# Nanobody Recognition of a PqqD Family Protein

The target is a PqqD family protein from the Terrabacteria group.

Target sequence: MKIKEGFVLREIAGKAVVIAVGEASKTFHGMINLNSAGKDIWQGVADGLNEDEIAKRLTEIYEVDLETAKEDTHRLVQKMYEAGVVEG

Starting nanobody, numbered sequentially along the chain: QVQLVETGGGLVQAGGSLRLSCAASGNIFKEFSFGWYRQAPGKQRELVAAITTSGSTIYADSVQGRFTISRDNAKNAVYLQMNSLTPEDTAVYFCNAEFPQGGGFGFTLTYWGQGTQVTVSS

Backbone model:
């Protein structure tokens, strides 16, 4: 899985916002806001990690067990697919 | 891709009625909450009415009892019935959509329409 071309993460006033640029901006007119955990999952996908690798990274950052981190990662990644910003 | 289109605006006399429609393109309409906002010249955009995925509604105090928001998931449309209009209701009216409702786990997606002008003459 990977971030679709033309979706970029920006930090504005301490908040993580994903915007469409280039060709993606012609068909995607929305705005995505991420909290801290959502930003970390986004970055994991951008770094080329799979869901299991992302979940392990989350357990190193947050007080969360691996099974909960896997479920949360999977749920968010599915929403990213549904929004059309992740592919593969 | 999701796109919102407002229709039904226009010129109406005070005391009259208008019905605004917001058509959403895309296949995920039922997973969105919707709102109507308005912006008068020189003023900030303000919430008028909102409706959740389950059909719960809220209204601004200034429109309570006069305006009714509704949704039709089968037609991918949201409506704002506006009754007893006054010149103070004159504004550009915008539809918005949020997914997941209320900002869920780590991810909030928002769309806005282009707006439709409502003008209420005295």
């Amino acid at each position: 899985m990977k971030i679709k071309e033309g979706f970029v993460l920006r930090e504005i006033a301490g908040k993580a916002v994903v915007i469409a640029v280039g060709e993606a901006s012609k068909t995607f007119h929305g705005m995505i806001n991420l909290n801290s955990a959502g930003k970390d999952i986004w970055q994991g996908v951008a770094d080329g990690l799979n869901e299991d690798e992302i979940a392990k990274r989350l357990t190193e950052i947050y007080e969360v067990d691996l099974e909960t981190a896997k479920e949360d990662t999977h749920r968010l990644v599915q929403k990213m697919y549904e929004a059309g910003v992740v592919e593969g | 891709q999701v796109q919102l289109v407002e229709t039904g605006g226009g010129l109406v006399q005070a005391g009259g009625s208008l019905r605004l429609s917001c058509a959403a393109s895309g296949n995920i309409f039922k997973e969105f909450s919707f709102g109507w906002y308005r912006q008068a010249p020189g003023k900030q955009r303000e919430l008028v009415a909102a409706i959740t995925t389950s059909g719960s509604t809220i209204y601004a105090d200034s429109v309570q009892g006069r305006f009714t928001i509704s949704r039709d998931n089968a037609k991918n449309a949201v409506y704002l019935q506006m009754n007893s209009l006054t010149p103070e209701d004159t504004a550009v009216y915008f539809c918005n959509a949020e997914f997941p409702q209320g900002g869920g786990f780590g991810f909030t997606l928002t769309y806005w329409g282009q707006g439709t002008q409502v003008t209420v003459s005295s």

All structures and effects on binding described here are computed, not measured.

## F32Y and P100R

Together, F32Y in the binder's CDR1 and P100R in its CDR3 are predicted to improve binding greatly. F32 has no steady target contact, whereas tyrosine adds a hydroxyl and hydrogen-bonds to target E82. Position 100 makes no lasting contact before or after, yet nearby Q101 now meets target R75, and the backbones of G103 and G104 bond to target N35. Removing proline may let the loop settle differently, although the swaps' effects cannot be separated. Both are carried forward.

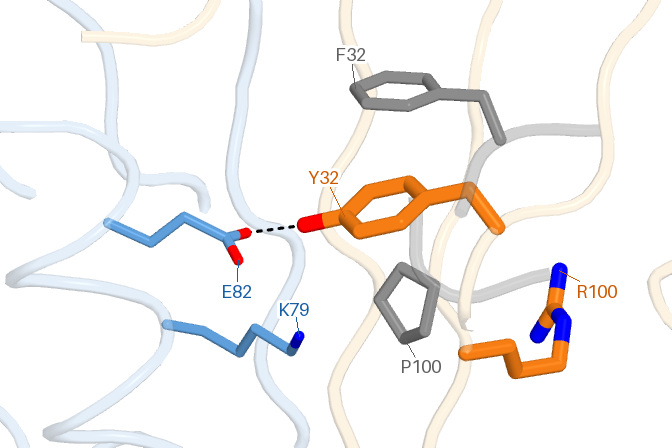
F32Y and P100R with target K79 and E82, showing old side chains in gray, new ones in orange and target residues in blue. Each close-up shows one of several predicted models, with close polar atoms joined by dashes; the text counts only contacts that most of the models share.

## Y32K and T110F

This variant ranks far lower than the best design so far and is dropped. Beforehand, binder Y32 bonds to target E82, and T110 in CDR3 pairs backbone to backbone with target strand residue M31. The variant yields no reliable bound structure, so the fate of these contacts is unknown.

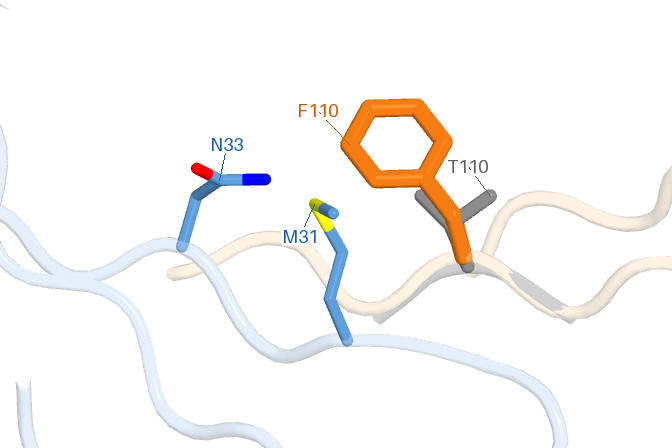
T110F laid onto the earlier design's pose, with target M31 and N33.

## G103H, F107L and T110V

These CDR3 swaps are predicted to weaken binding and are not kept. Binder F107 lies against target I32, L34, R75, L76 and K79, but the smaller leucine retains only L76. H103 loses glycine's backbone bond to target N35 and merely grazes D72 and R75, while V110 loses the backbone pairing with target M31. Poorer hydrophobic filling and looser backbone pairing may both contribute.

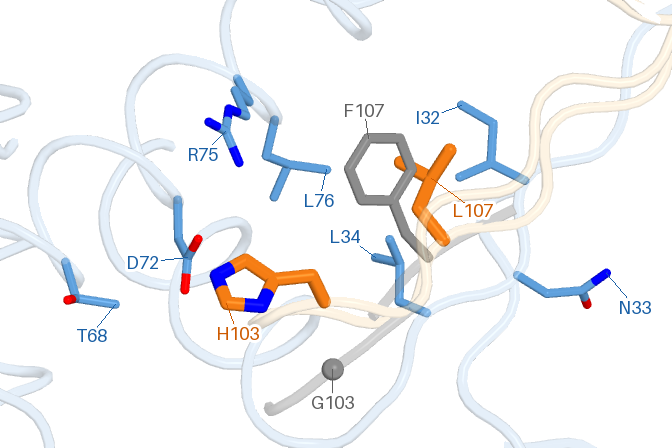
F107L and G103H with target I32, N33, L34, T68, D72, R75 and L76.

## Y32P, F105L and L109Y

The combination is predicted to be strongly deleterious and is discarded. In the best design so far, binder F105 occupies a largely hydrophobic pocket formed by target A37, I41, L58, Y62, V64 and D72, and L109 touches target F28, I32 and K79. Leucine might underfill that pocket, and proline cannot reproduce Y32's hydrogen bond, but without a dependable model of the variant these remain guesses.

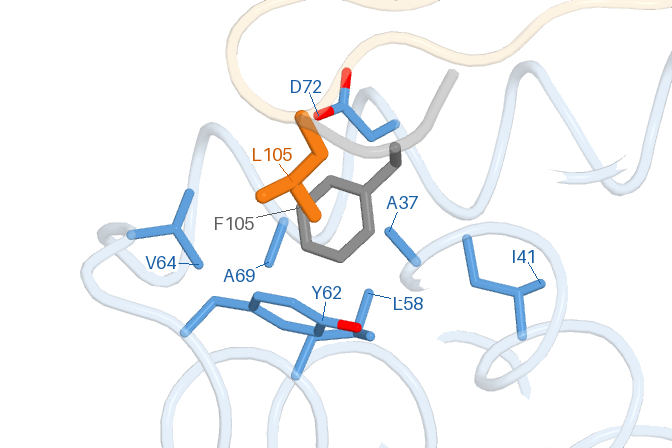
F105L with target A37, I41, L58, Y62, V64, A69 and D72.

## T110S and Y111F

This pair ranks lower and is set aside. Binder S110 preserves the backbone bond to target M31, and F111 keeps tyrosine's contacts with target F28 and A83 while adding G30. The losses lie elsewhere: binder Y32 and G103 no longer bond to target E82 and N35, and F105 leaves target Y62. The local contacts do not explain the decline.

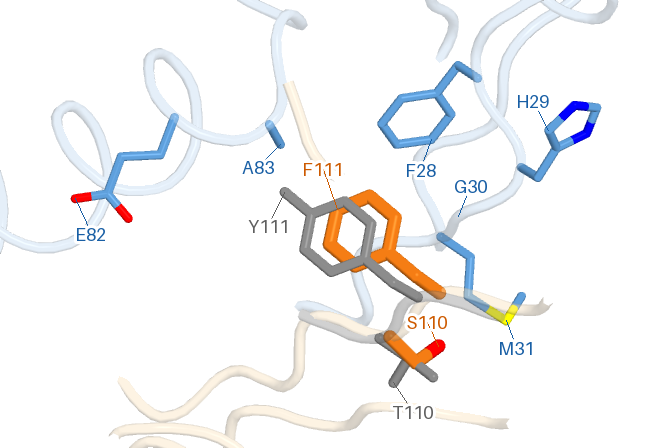
Y111F and T110S with target F28, H29, G30, M31, E82 and A83.

## I28Y, F99V and Y111W

These swaps are expected to hurt badly, and none is retained. Before the change, binder I28 in CDR1 touches target E82, F99 in CDR3 rests against target R75 and K79, and Y111 meets target F28 and A83. Each swap alters side-chain size, but the variant cannot be placed with confidence, leaving the cause unresolved.

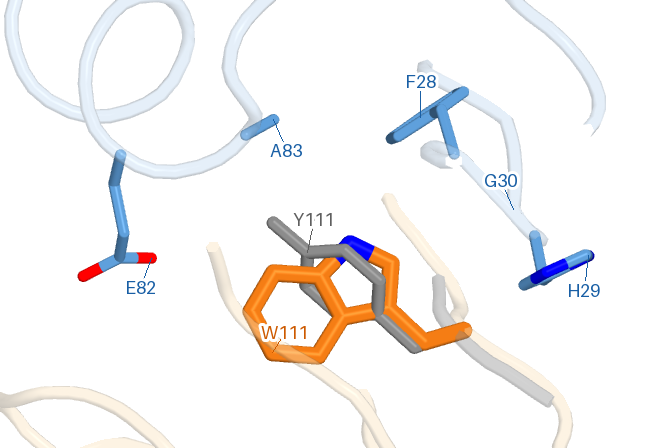
Y111W laid onto the earlier design's pose, with target F28, H29, G30, E82 and A83.

## G104P, T108I and L109I

This set is predicted to strengthen binding. Binder P104 keeps the backbone bond to target N35 and adds contact with T68. I108 maintains backbone pairing with target N33, while I109 holds target I32 and K79 but leaves F28. Binder F105 gains target G38 and A69, although G103 and G106 each give up a bond to N35.

Proline may steady the loop, and β-branched isoleucine suits an extended chain running beside a target strand. No swap can be credited alone, and all three are carried forward.

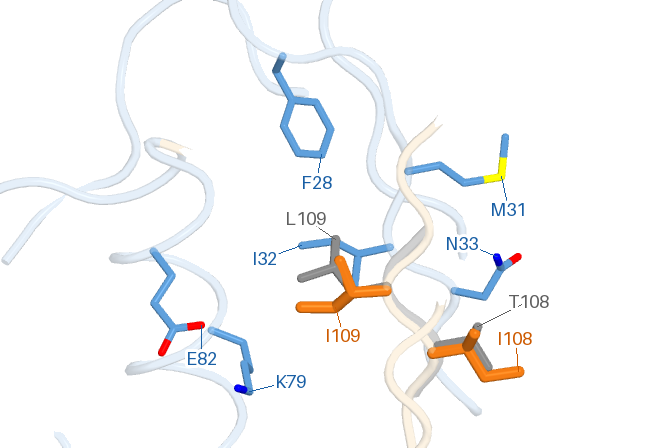
L109I and T108I with target F28, M31, I32, N33, K79 and E82.

## F107Y and I108T

The variant ranks far lower and is rejected. Binder T108 still pairs with target N33. Y107 keeps target L34, L76 and K79 but loses R75, and binder F105 withdraws from target G38 and I41. A hydroxyl may be poorly accommodated in the hydrophobic site around position 107, though the return to threonine at 108 could also matter.

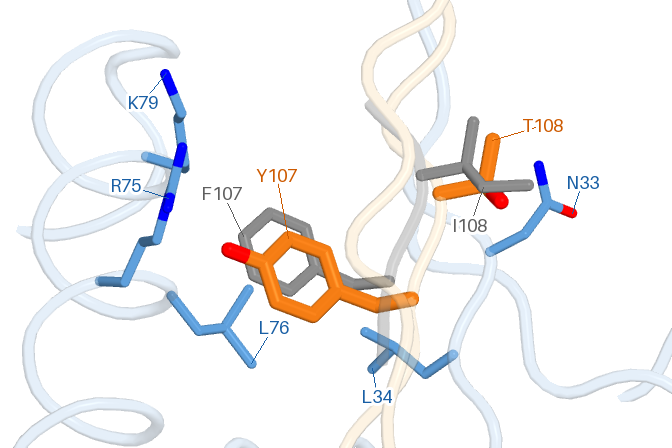
F107Y and I108T with target N33, L34, R75, L76 and K79.

## I28Y, F99M and G106P

These swaps are predicted to impair binding severely and are dropped. No trustworthy complex emerges. Binder G106 ordinarily pairs with the backbone of target N35, an arrangement that proline, with its restricted geometry and missing amide hydrogen, could disrupt. Replacing I28 beside target E82, or F99 beside target R75 and K79, may also be costly.

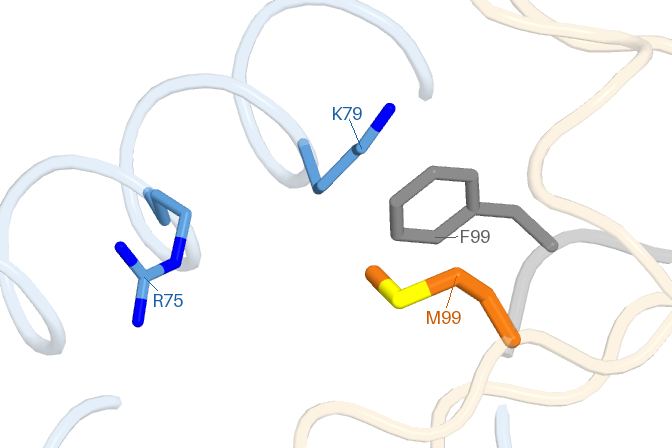
F99M with target R75 and K79.

## G103T, F107Y and I108N

A large loss of binding is predicted, so the best design so far stands. Binder N108 adds a hydrogen bond to target N33, but T103 makes no steady contact where glycine brushed N35, and Y107 loses target R75 and K79. Binder F105 again loses target G38. The recurrence suggests that tyrosine fits poorly at 107, although neither variant isolates it.

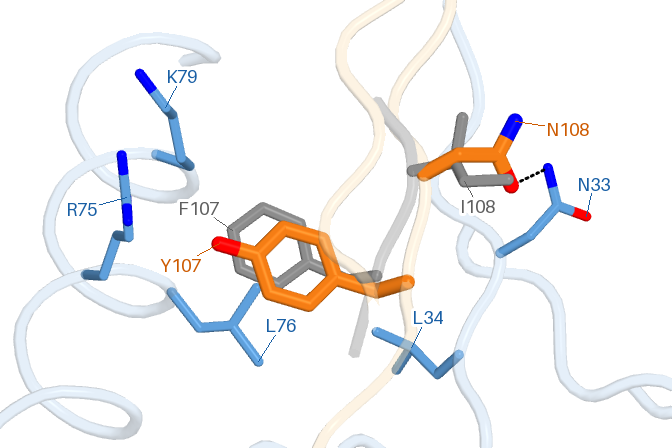
F107Y and I108N with target N33, L34, R75, L76 and K79.

## F99Q and G106Q

This pair is predicted to be highly deleterious and is not adopted. Binder F99 offers a flat ring to the long side chains of target R75 and K79, whereas glutamine scarcely reaches K79. Q106 still contacts and bonds to target N35, but no longer backbone to backbone. Losing either the ring or the pairing could account for the result.

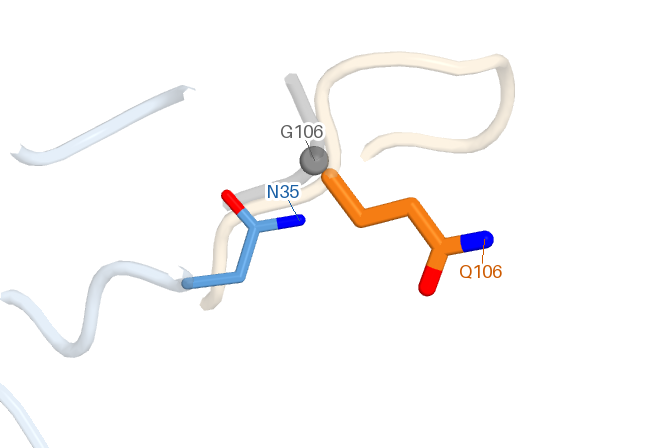
G106Q with target N35.

## I109Y, T110S and Y111V

Together these rank far lower and are discarded. Binder Y109 adds target A83 to its contacts with I32 and K79, and S110 stays paired with target M31. V111, however, loses the ring's contacts with target F28 and A83 and only skims H29 and G30. Binder F99 also loses target R75. Extra bulk at 109 apparently does not make up for these losses.

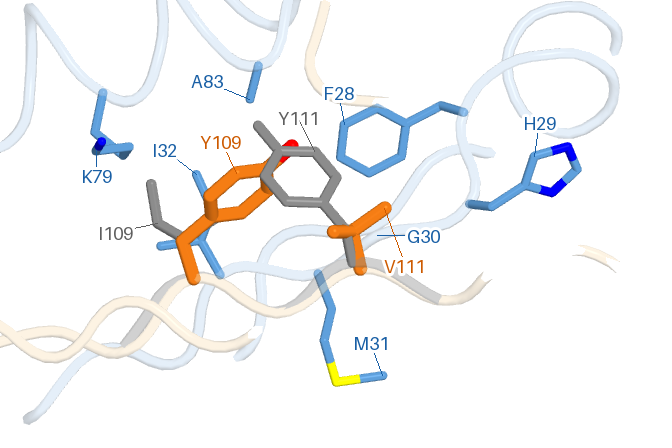
I109Y and Y111V with target F28, H29, G30, M31, I32, K79 and A83.

## Q101H

This single CDR3 swap is predicted to improve binding and is carried forward. Glutamine touches and hydrogen-bonds to target R75. Histidine stays against R75 but bonds to target D72 instead. Its ring plausibly suits these neighbors on the helix, donating a hydrogen bond to the carboxylate while offering a flat surface to the arginine.

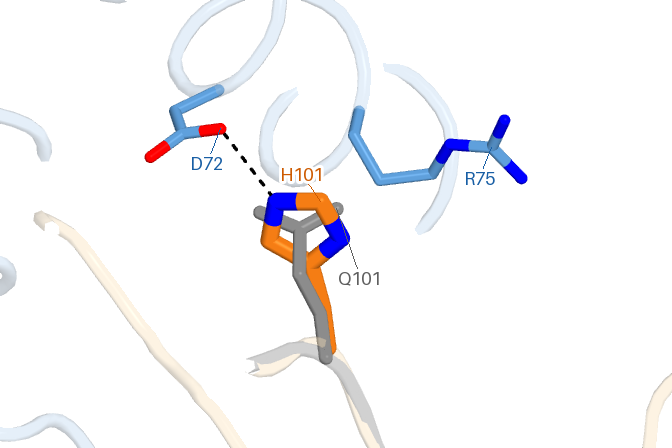
Q101H with target D72 and R75.

## Y32K and G106S

The pair is expected to hurt and is not kept. Binder S106 preserves the backbone bonds to target N35 and adds another hydrogen bond. K32 loses tyrosine's bond to target E82 and sits near the positive charge of target K79. Repulsion is a plausible cause, since a lysine placed near an acidic residue also encounters that residue's basic neighbors.

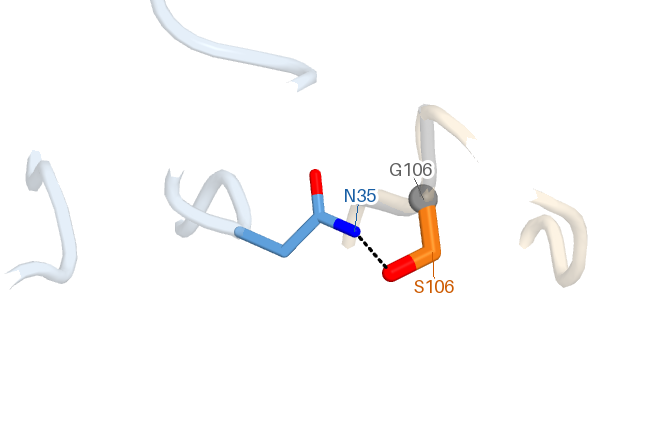
G106S with target N35.

## F99I, I108V and Y111R

These swaps are predicted to weaken binding sharply and are abandoned. Binder I99 retains target K79 but loses R75, R111 retains target F28 but loses A83, and V108 keeps its pairing with target N33. Binder P104 and F105 also lose target T68 and A69, respectively. New contacts from framework W112 and Q114 to target H29 seem insufficient to offset the diminished packing.

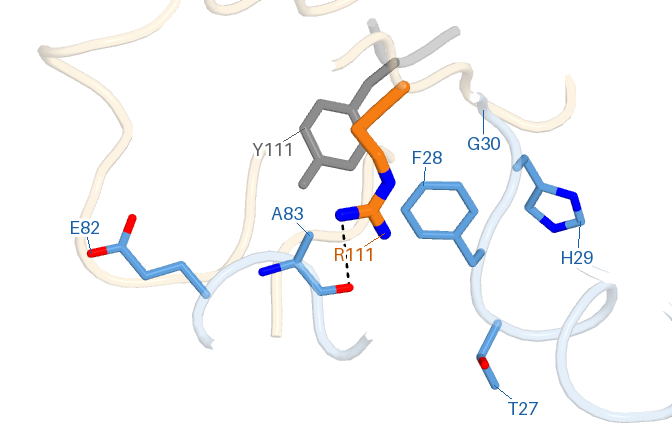
Y111R with target T27, F28, H29, G30, E82 and A83.

## G103Y and P104G

This variant ranks far below the best design so far and is dropped. Binder Y103 finds no stable partner where glycine lightly touched target N35 and D72. G104 gives up proline's contact with target T68 and its backbone bond to N35. The result fits a role for proline in shaping the loop, but bulk at 103 could equally be responsible.

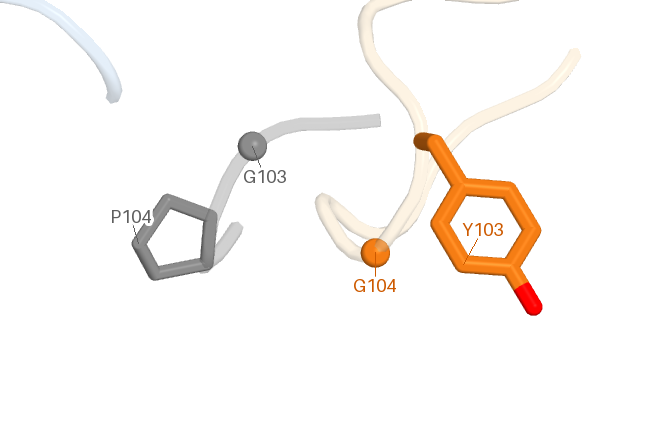
P104G and G103Y, with the old binder laid onto the new pose and no target residue close enough to draw.

## I108V, T110S and Y111F

The combination is predicted to be neutral and is not adopted. Binder V108 and S110 maintain backbone pairing with target N33 and M31, while F111 keeps target F28 and A83 and adds G30. Binder I28 and Y32 lose their contacts with target E82 without evident net cost. Because T110S and Y111F ranked lower earlier, their effect appears to depend on the surrounding sequence.

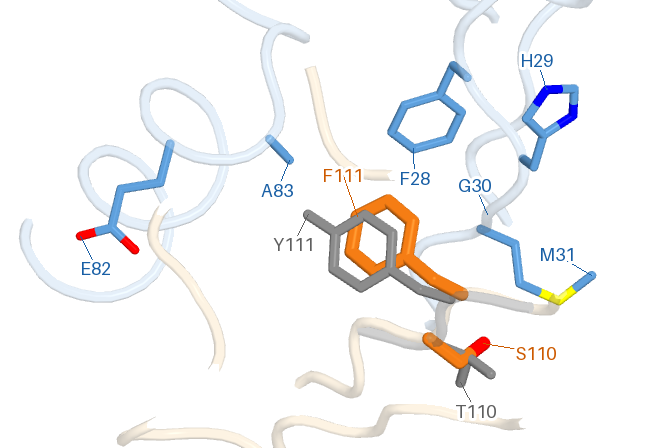
Y111F and T110S with target F28, H29, G30, M31, E82 and A83.

## F32Y, P100R, Q101H, G104P, T108I and L109I together

The best design overall carries these six swaps. It ranks far higher than the starting nanobody, and its interface is predicted with confidence.

Final sequence: QVQLVETGGGLVQAGGSLRLSCAASGNIFKEYSFGWYRQAPGKQRELVAAITTSGSTIYADSVQGRFTISRDNAKNAVYLQMNSLTPEDTAVYFCNAEFRHGGPFGFIITYWGQGTQVTVSS

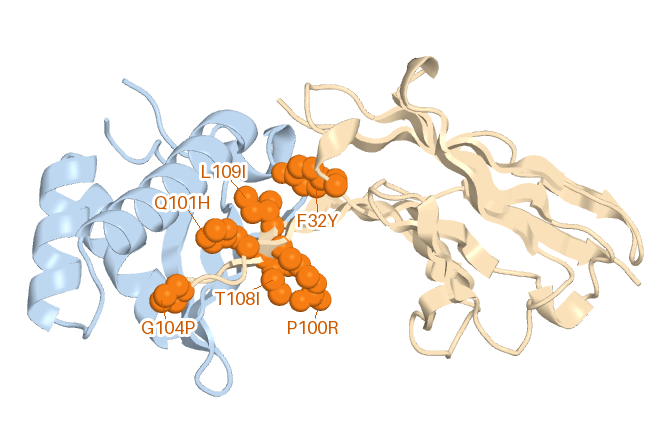
The final complex, with the target pale blue, the binder pale orange and side chains that differ from the start as orange spheres.

The predictions favor a CDR3 that runs along the target's strand, with binder G106, I108, T110 and framework W112 pairing with the backbones of target N35, N33, M31 and H29. Hydrophobic side chains anchor this segment: phenylalanine at 105 in the pocket around target I41 and L58, phenylalanine at 107 against L34 and L76, isoleucine at 109 on I32, and tyrosine, or in some settings phenylalanine, at 111 by F28 and A83.

Along the target's helix, they favor binder F99 against R75 and K79, H101 bonding to D72, and P104 by T68, preceded by glycine. In CDR1, Y32 bonds to target E82, though that bond appears dispensable, and E31 forms salt bridges with target R75 and K79.

The predictions disfavor variants that remove the aromatic rings at binder positions 99, 105, 107 or 111, add a hydroxyl at 107, replace the glycines at 103 or 106, or put lysine at 32. These cautions all come from combined swaps, so individual blame is uncertain. An added hydrogen bond does not rescue the variants that also lose packing at the aromatic anchors.